User: The target is the variola virus dual specificity protein phosphatase OPG106. Where does this 77-residue minibinder sit on it?

Target: MDKKSLYKYLLLRSTGDMRRAKSPTIMTRVTNNVYLGNYKNAMNAPSSEVKFKYVLNLTMDKYTLPNSNINIIHIPLVDDTTTDISKYFDDVTAFLSKCDQRNEPVLVHCVAGVNRSGAMILAYLMSKNKESSPMLYFLYVYHSMRDLRGAFVENPSFKRQIIEKYVIDKN

Starting binder: SAEEFFKLFDKFLAEAQELENKLYDGESGLSEEEVEQIADRLMEMVDELKERFADSIFENLILRQDDETQERRRRAR

The two are predicted to dock like this:
């Protein structure tokens, strides 16, 4: 079995196919400063108890948040099986790492807070992996986040792109 | 406790690395049964970590690692 076929097998075998997983409605504090949420969470960010410095908007909708000092970073992504999100992994994970280092809260969001934003959060968590076993780390982090969120990175193309970058290519 | 989590997690990381080496070194020669056994073992490790340790352990140890947590892991190894 070649590397790509192996990782496809592990993806299907180990992460399941939960088509009807429920989209979360409440944003999640992932790290000290990095939050994962949906579109409604972003619209309410100016009135949040969290004093967000940044919003990372991964939807196709370019919006403003008037009467706020929140900096909106917009990377428009389509949630489908053909979009290459991996070309943003290095830039996004470096940015999120700086937000954590500087104690600058950031909300990472898409429409449902599951696939586009979940994938960038998963990329960030994988980028923090200092351990020698990326496959165990991926499985533990993925399943723990899915338990926490209910639905998390359900798009199979996005899962494969994470695995290729942080499990296959890391070796 | 955090010490118990890291002892088990580090033990599982070492075993998982050996299993991953089999996948990469033998990729042209592995049977479907051998790949399935490796996948099953990896998921057993994940399931045991989740069963033995509450979600608050995952949040504090993996998501929000800091210098003090990393120092405790080095001492425990």

Expert: It covers a mostly helical surface, including target Leu6 to Ser14, Met135 to Asp147, and the loop around Glu131. Every structure and binding verdict here comes from computation rather than experiment.

User: Each mutant alters the parent, the best binder so far. Evaluate p.Gln17Leu + p.Val46Phe + p.Phe58Val: better, worse or equivalent?

Expert: Binder Gln17 grazes target Ser132 and Ser133, Val46 rests on target Leu139, Tyr140 and His143, and Phe58 on target Met145. The prediction is a far worse binder. No reliable pose emerges, so contacts cannot explain why.

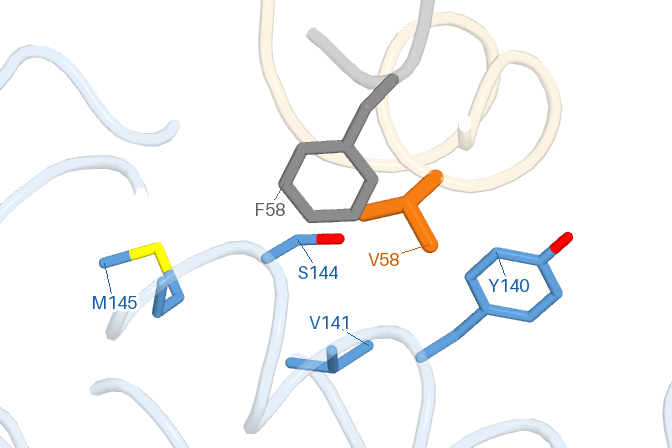
Binder p.Phe58Val near target Tyr140 and Met145, with the old side chain gray, the new orange and target residues blue. Dashes in these pictures mark polar contacts in a single prediction; a bond that most other predictions lack is treated as absent in the text.

User: Is p.Met43Phe + p.Lys50Tyr likely to strengthen binding?

Expert: Met43 touches target Ser14, Leu139 and His143; Lys50 touches target Tyr140 and pairs with Asp147. No, it is predicted to weaken it greatly. No dependable pose results; perhaps the rigid rings fit poorly where flexible chains sat.

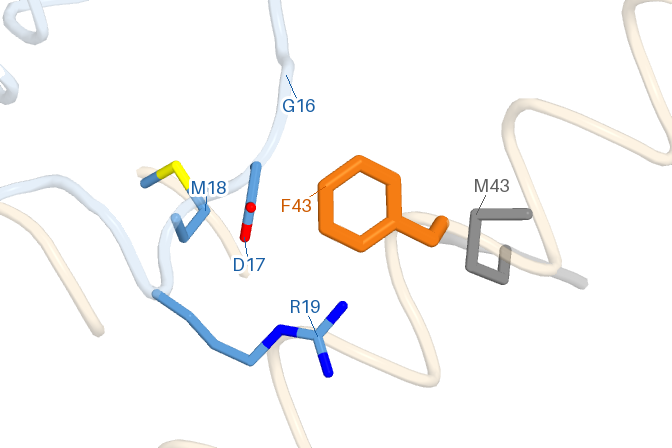
Binder p.Met43Phe, poses overlaid, near target Asp17, Met18 and Arg19.

User: What would you expect from p.Leu13Met + p.Phe58Glu?

Expert: Leu13 contacts target Glu131 and Leu136, and Phe58 target Met145. Expect weaker binding. Met13 keeps target Leu136, while Glu58 moves to target Leu148, where a charge may be unwelcome.

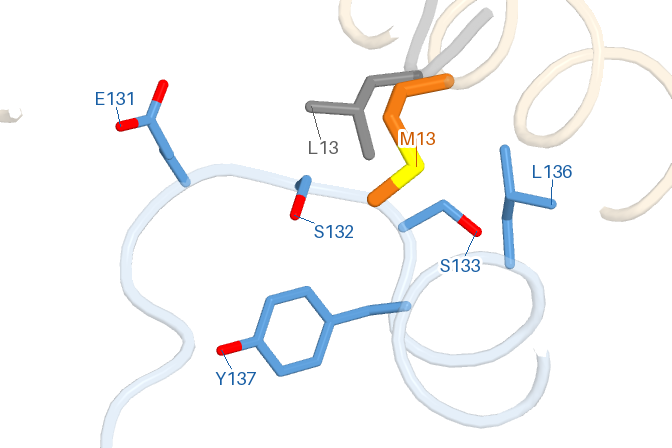
Binder p.Leu13Met near target Ser133, Leu136 and Tyr137.

User: Does p.Phe58Gln + p.Leu63Met favour or disfavour binding?

Expert: Phe58 meets target Met145; Leu63 brushes target Val30 and Thr31. It probably disfavours binding, as modelled. Gln58 hydrogen-bonds to target Arg29 and Asn32, but lost packing on target Tyr7, Met135 and Leu139 may outweigh that.

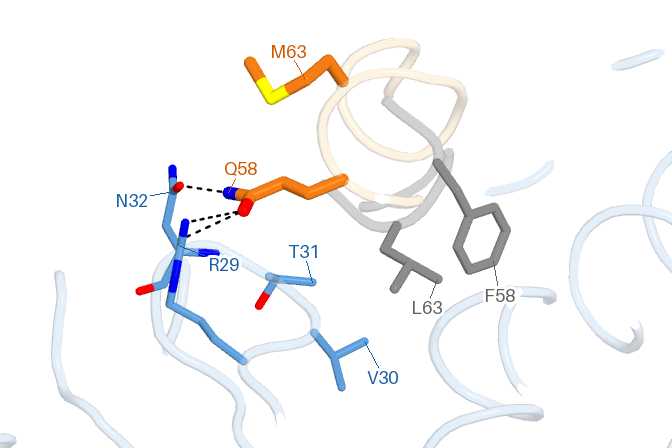
Binder p.Phe58Gln + p.Leu63Met, poses overlaid, near target Arg29 to Asn32.

User: Would p.Glu27Tyr + p.Val46Leu + p.Arg73Lys make binding worse or better?

Expert: Glu27 has no stable partner, Val46 sits against target Leu139, Tyr140 and His143, and Arg73 pairs with target Glu131. Far worse, by prediction. Tyr27 reaches the target's amino terminus and Lys73 loses the salt bridge. Leu46 keeps valine's partners, but its bulk may disturb packing elsewhere.

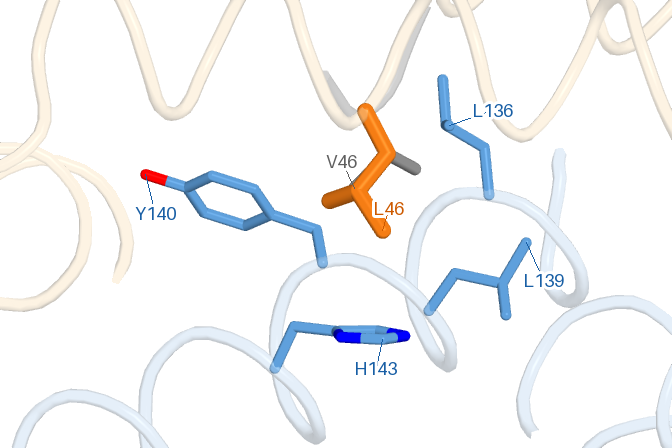
Binder p.Val46Leu near target Leu139, Tyr140 and His143.

User: Evaluate p.Leu23Met + p.Glu36Trp + p.Asp40Gln.

Expert: Leu23 touches target Leu6 and Met135; both acids pair with target Arg13. A worse binder is predicted. Met23 leaves target Met135, Trp36 lies against target Tyr9 and Arg13, and Gln40 disengages. Losing both salt bridges together may be the cost.

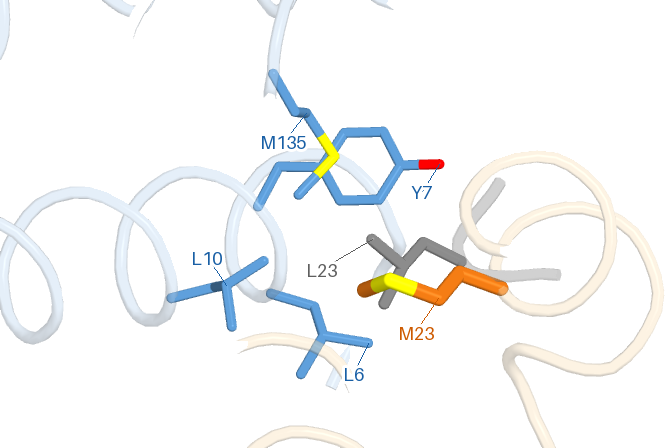
Binder p.Leu23Met near target Leu6, Tyr7, Leu10 and Met135.

User: Is p.Phe58Ser + p.Arg73Lys likely to strengthen binding?

Expert: The old residues contact target Met145 and Glu131, respectively. No, predicted binding weakens. Neither new residue holds a contact, which may explain why the pose shifts.

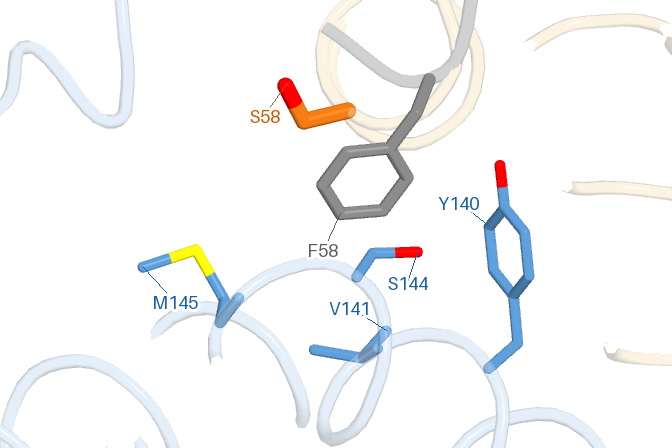
Binder p.Phe58Ser near target Val141, Ser144 and Met145.

User: What would you expect from p.Leu63Met + p.Arg64Leu?

Expert: Leu63 skims target Val30 and Thr31; Arg64 has no lasting contact. Expect stronger binding, making this the parent. Met63 stays free, Leu64 meets target Tyr137 and Tyr140, and binder Phe58 moves to target Arg29. Covering the tyrosines plausibly helps, though neither replacement appears alone.

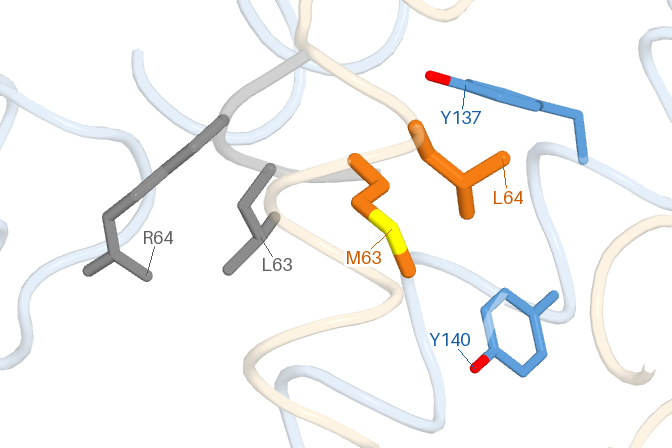
Binder p.Leu63Met + p.Arg64Leu, poses overlaid, with target Tyr137 and Tyr140.

User: Does p.Leu64Val + p.Arg74Tyr favour or disfavour binding?

Expert: Leu64 covers those tyrosines, and Arg74 now pairs with target Glu131. It strongly disfavours predicted binding. Val64 touches target Asn32 instead and Tyr74 disengages, so lost packing and lost charge pairing may both contribute.

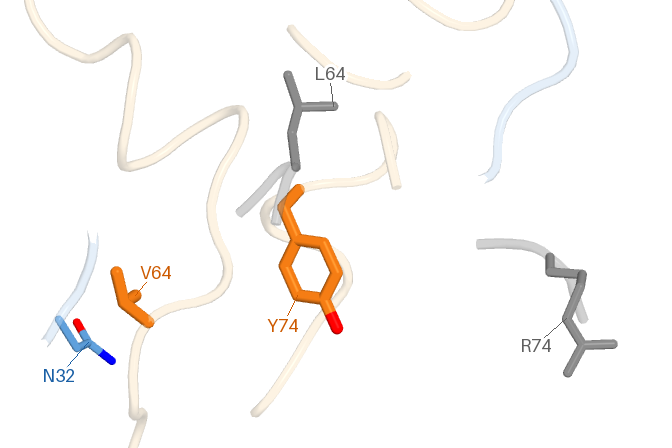
Binder p.Leu64Val + p.Arg74Tyr, poses overlaid, with target Asn32.

User: Would p.Glu20Tyr + p.Val46Ile make binding worse or better?

Expert: Glu20 hydrogen-bonds to target Ser133 and the Met135 backbone; Val46 contacts target Leu139, Tyr140 and His143. Much worse, as computed. Tyr20 trades those bonds for one to target Asn171, and Ile46 adds target Leu136. The lost polar anchor or crowding at 46 could be responsible.

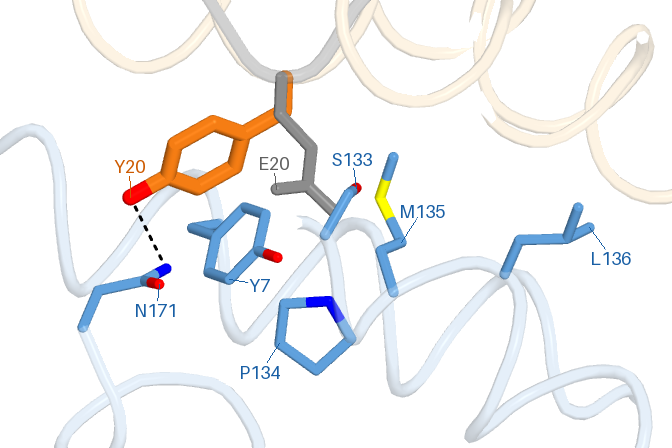
Binder p.Glu20Tyr near target Tyr7, Ser133, Met135 and Asn171.

User: Evaluate p.Lys50Met + p.Gln65Asp.

Expert: Lys50 pairs with target Asp147; Gln65 hydrogen-bonds to target Tyr137. Predicted binding is equivalent. Both links vanish and Asp65 nears the like-charged target Asp100, but Met50's broader packing, reaching target Ser144, may compensate.

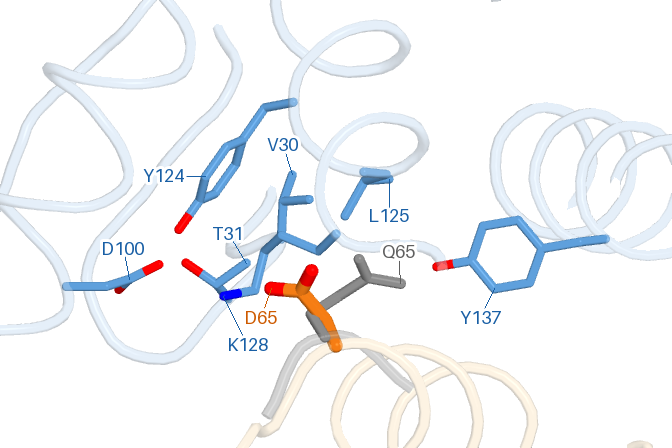
Binder p.Gln65Asp near target Thr31, Asp100, Lys128 and Tyr137.

User: Is p.Leu13Gln + p.Lys50Arg likely to strengthen binding?

Expert: Leu13 touches target Ser133 and Leu136; Lys50 meets target Tyr140, His143 and Asp147. Yes, by prediction, and this becomes the parent. Gln13 hydrogen-bonds to the target backbone at Glu131 and Ser133, while Arg50 preserves lysine's packing and salt bridge. Either could supply the gain.

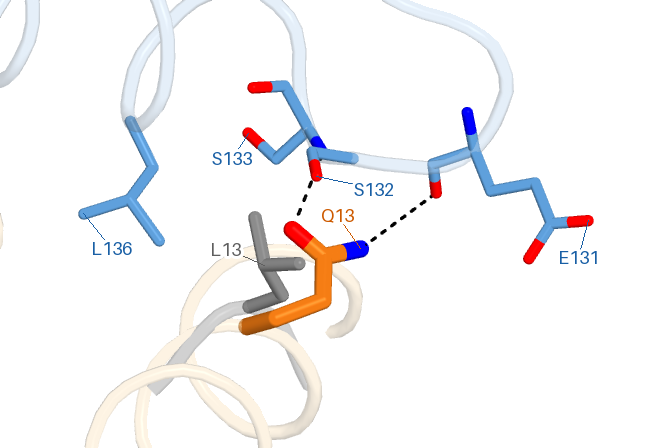
Binder p.Leu13Gln near target Glu131, Ser133 and Leu136.

User: What would you expect from p.Gln13Met + p.Gly26Pro + p.Phe58Gln?

Expert: Gln13 bonds to that loop, Gly26 lacks a steady partner, and Phe58 leans on target Arg29. Expect stronger binding; all three carry forward. Met13 spans the target's loop and Leu136, Pro26 grazes target Lys3, and Gln58 bonds to target Arg29's backbone. Proline may stiffen the binder's loop. Met13 and Gln58 also appear in poorer mutants, so context seems to matter.

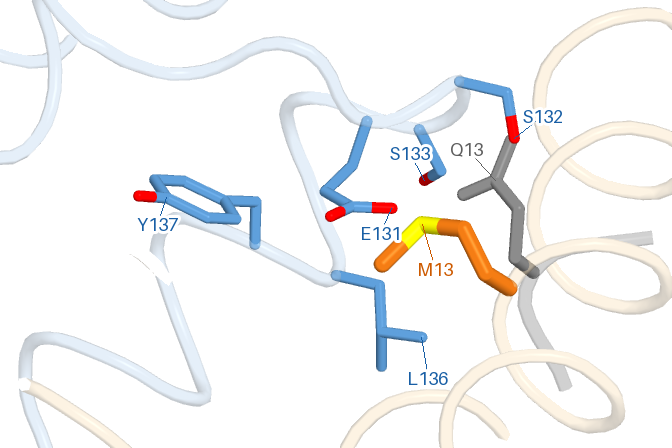
Binder p.Gln13Met near target Glu131, Ser132, Ser133 and Leu136.

User: Does p.Glu36Trp + p.Arg74Gln favour or disfavour binding?

Expert: Glu36 pairs with target Arg13; Arg74 now only brushes target Lys130. It does neither, as modelled. Gln74 remains peripheral, and Trp36 lies on target Leu10 and Arg13, perhaps offsetting the lost salt bridge.

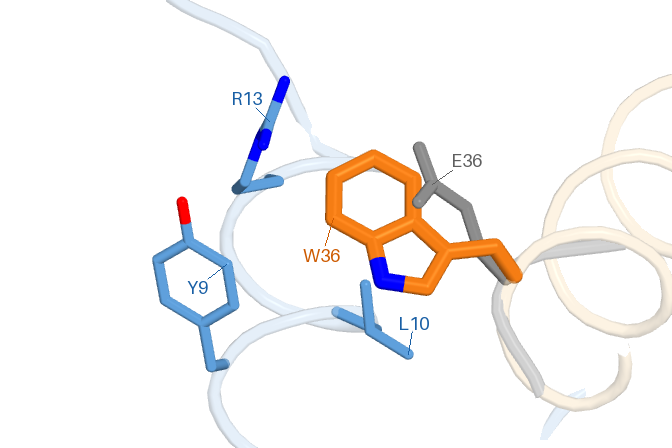
Binder p.Glu36Trp near target Tyr9, Leu10 and Arg13.

User: Would p.Gln17Asn + p.Ile62Tyr make binding worse or better?

Expert: Gln17 touches target Ser132, and Ile62 target Val30 and Thr31. Neither, by prediction. Those contacts persist and Tyr62 hydrogen-bonds to target Arg29, possibly balanced by binder Glu20 losing its bond to target Met135.

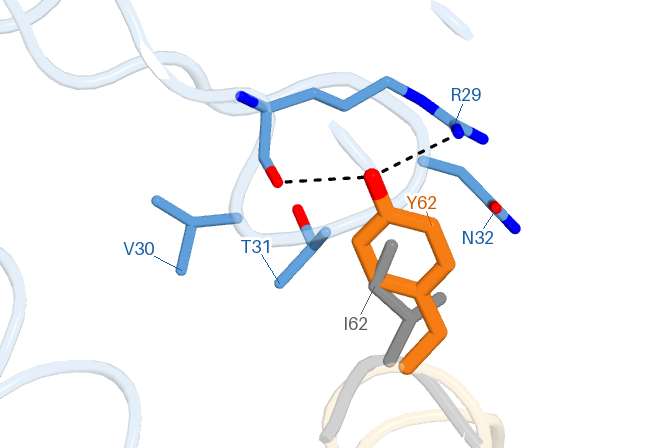
Binder p.Ile62Tyr near target Arg29, Val30 and Thr31.

User: Evaluate p.Met13Gln + p.Ala39Phe.

Expert: Met13 covers the target's loop and Leu136; Ala39 scarcely reaches target Leu10 and Ser14. Computed binding is equivalent. Gln13 hydrogen-bonds to the loop, and Phe39 nestles among target Leu6, Tyr9, Leu10, Arg13 and Met135. Binder Phe9 loses its packing, which may cancel any gain.

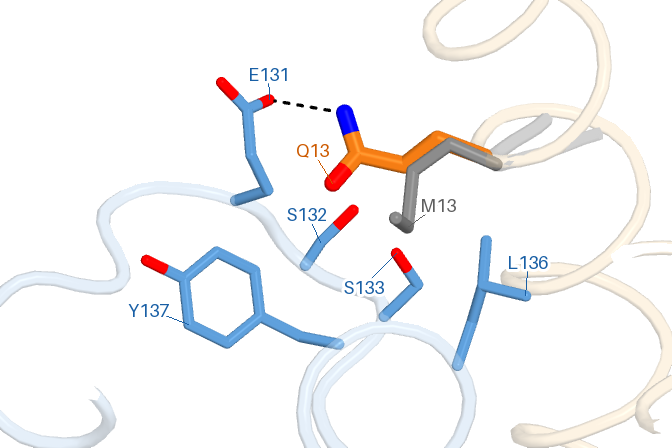
Binder p.Met13Gln near target Glu131, Ser133 and Leu136.

User: Is p.Tyr24Phe + p.Ile57Thr + p.Gln70Arg likely to strengthen binding?

Expert: Tyr24 contacts target Tyr7 and Met135, Ile57 target Ser144, Asp147 and Leu148, and Gln70 grazes target Glu131. No, it is predicted to be neutral. Phe24 keeps target Met135 but leaves Tyr7, Thr57 leaves target Asp147, and Arg70 pairs with target Glu131, apparently an even trade.

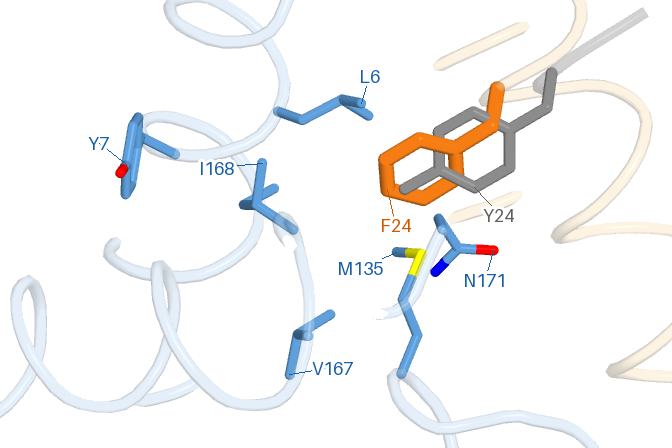
Binder p.Tyr24Phe near target Leu6, Tyr7, Met135 and Ile168.

User: What would you expect from p.Gln17Leu + p.Arg73Lys?

Expert: Gln17 touches target Ser132; Arg73 pairs with target Glu131. Expect roughly unchanged binding. Leu17 keeps its contact and Lys73 loses the salt bridge, suggesting that bridge is dispensable in this parent.

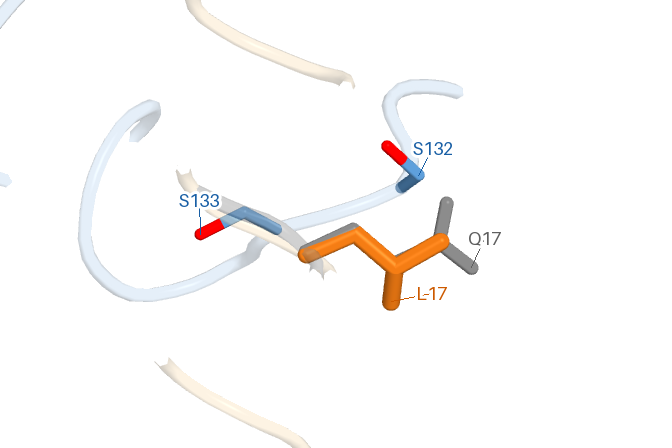
Binder p.Gln17Leu near target Ser132 and Ser133.

User: Which design ranks best overall?

Expert: The one differing from the start by p.Leu13Met + p.Gly26Pro + p.Lys50Arg + p.Phe58Gln + p.Leu63Met + p.Arg64Leu. It is predicted to bind far better, with a confidently modelled interface.

Its sequence: SAEEFFKLFDKFMAEAQELENKLYDPESGLSEEEVEQIADRLMEMVDELRERFADSIQENLIMLQDDETQERRRRAR

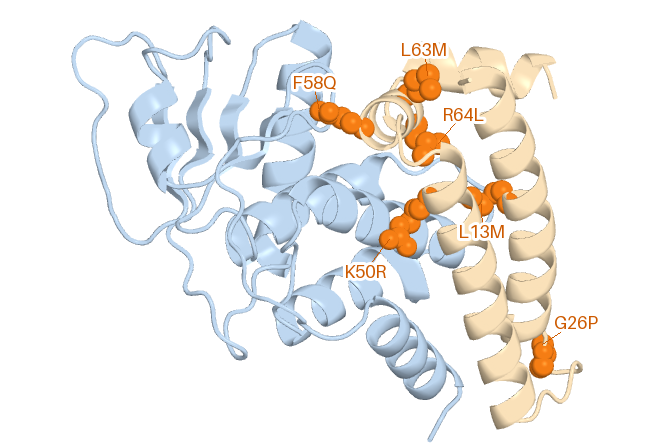
The whole final complex, target pale blue and binder pale orange, with side chains that differ from the start as orange spheres.

User: What does this target want from a binder?

Expert: The replacements come in groups, so individual roles are inferred. The predictions favour a hydrophobic face over target Met135, Leu136, Leu139 and Tyr140, built from binder Phe5, Phe9, Leu42, Met43, a compact Val46 and Leu64.

Around it, they favour polar anchors: Glu20 for target Ser133 and the Met135 backbone, a long side chain such as Arg50 by target Asp147, and an acid near target Arg13. Binder position 13 accepts methionine or glutamine, while 17, 24, 39, 57 and 62 tolerate some variation.

They disfavour mutants that enlarge binder Val46, shorten Leu64, remove both acids at 36 and 40, or put aromatic rings at 20, 43 or 50.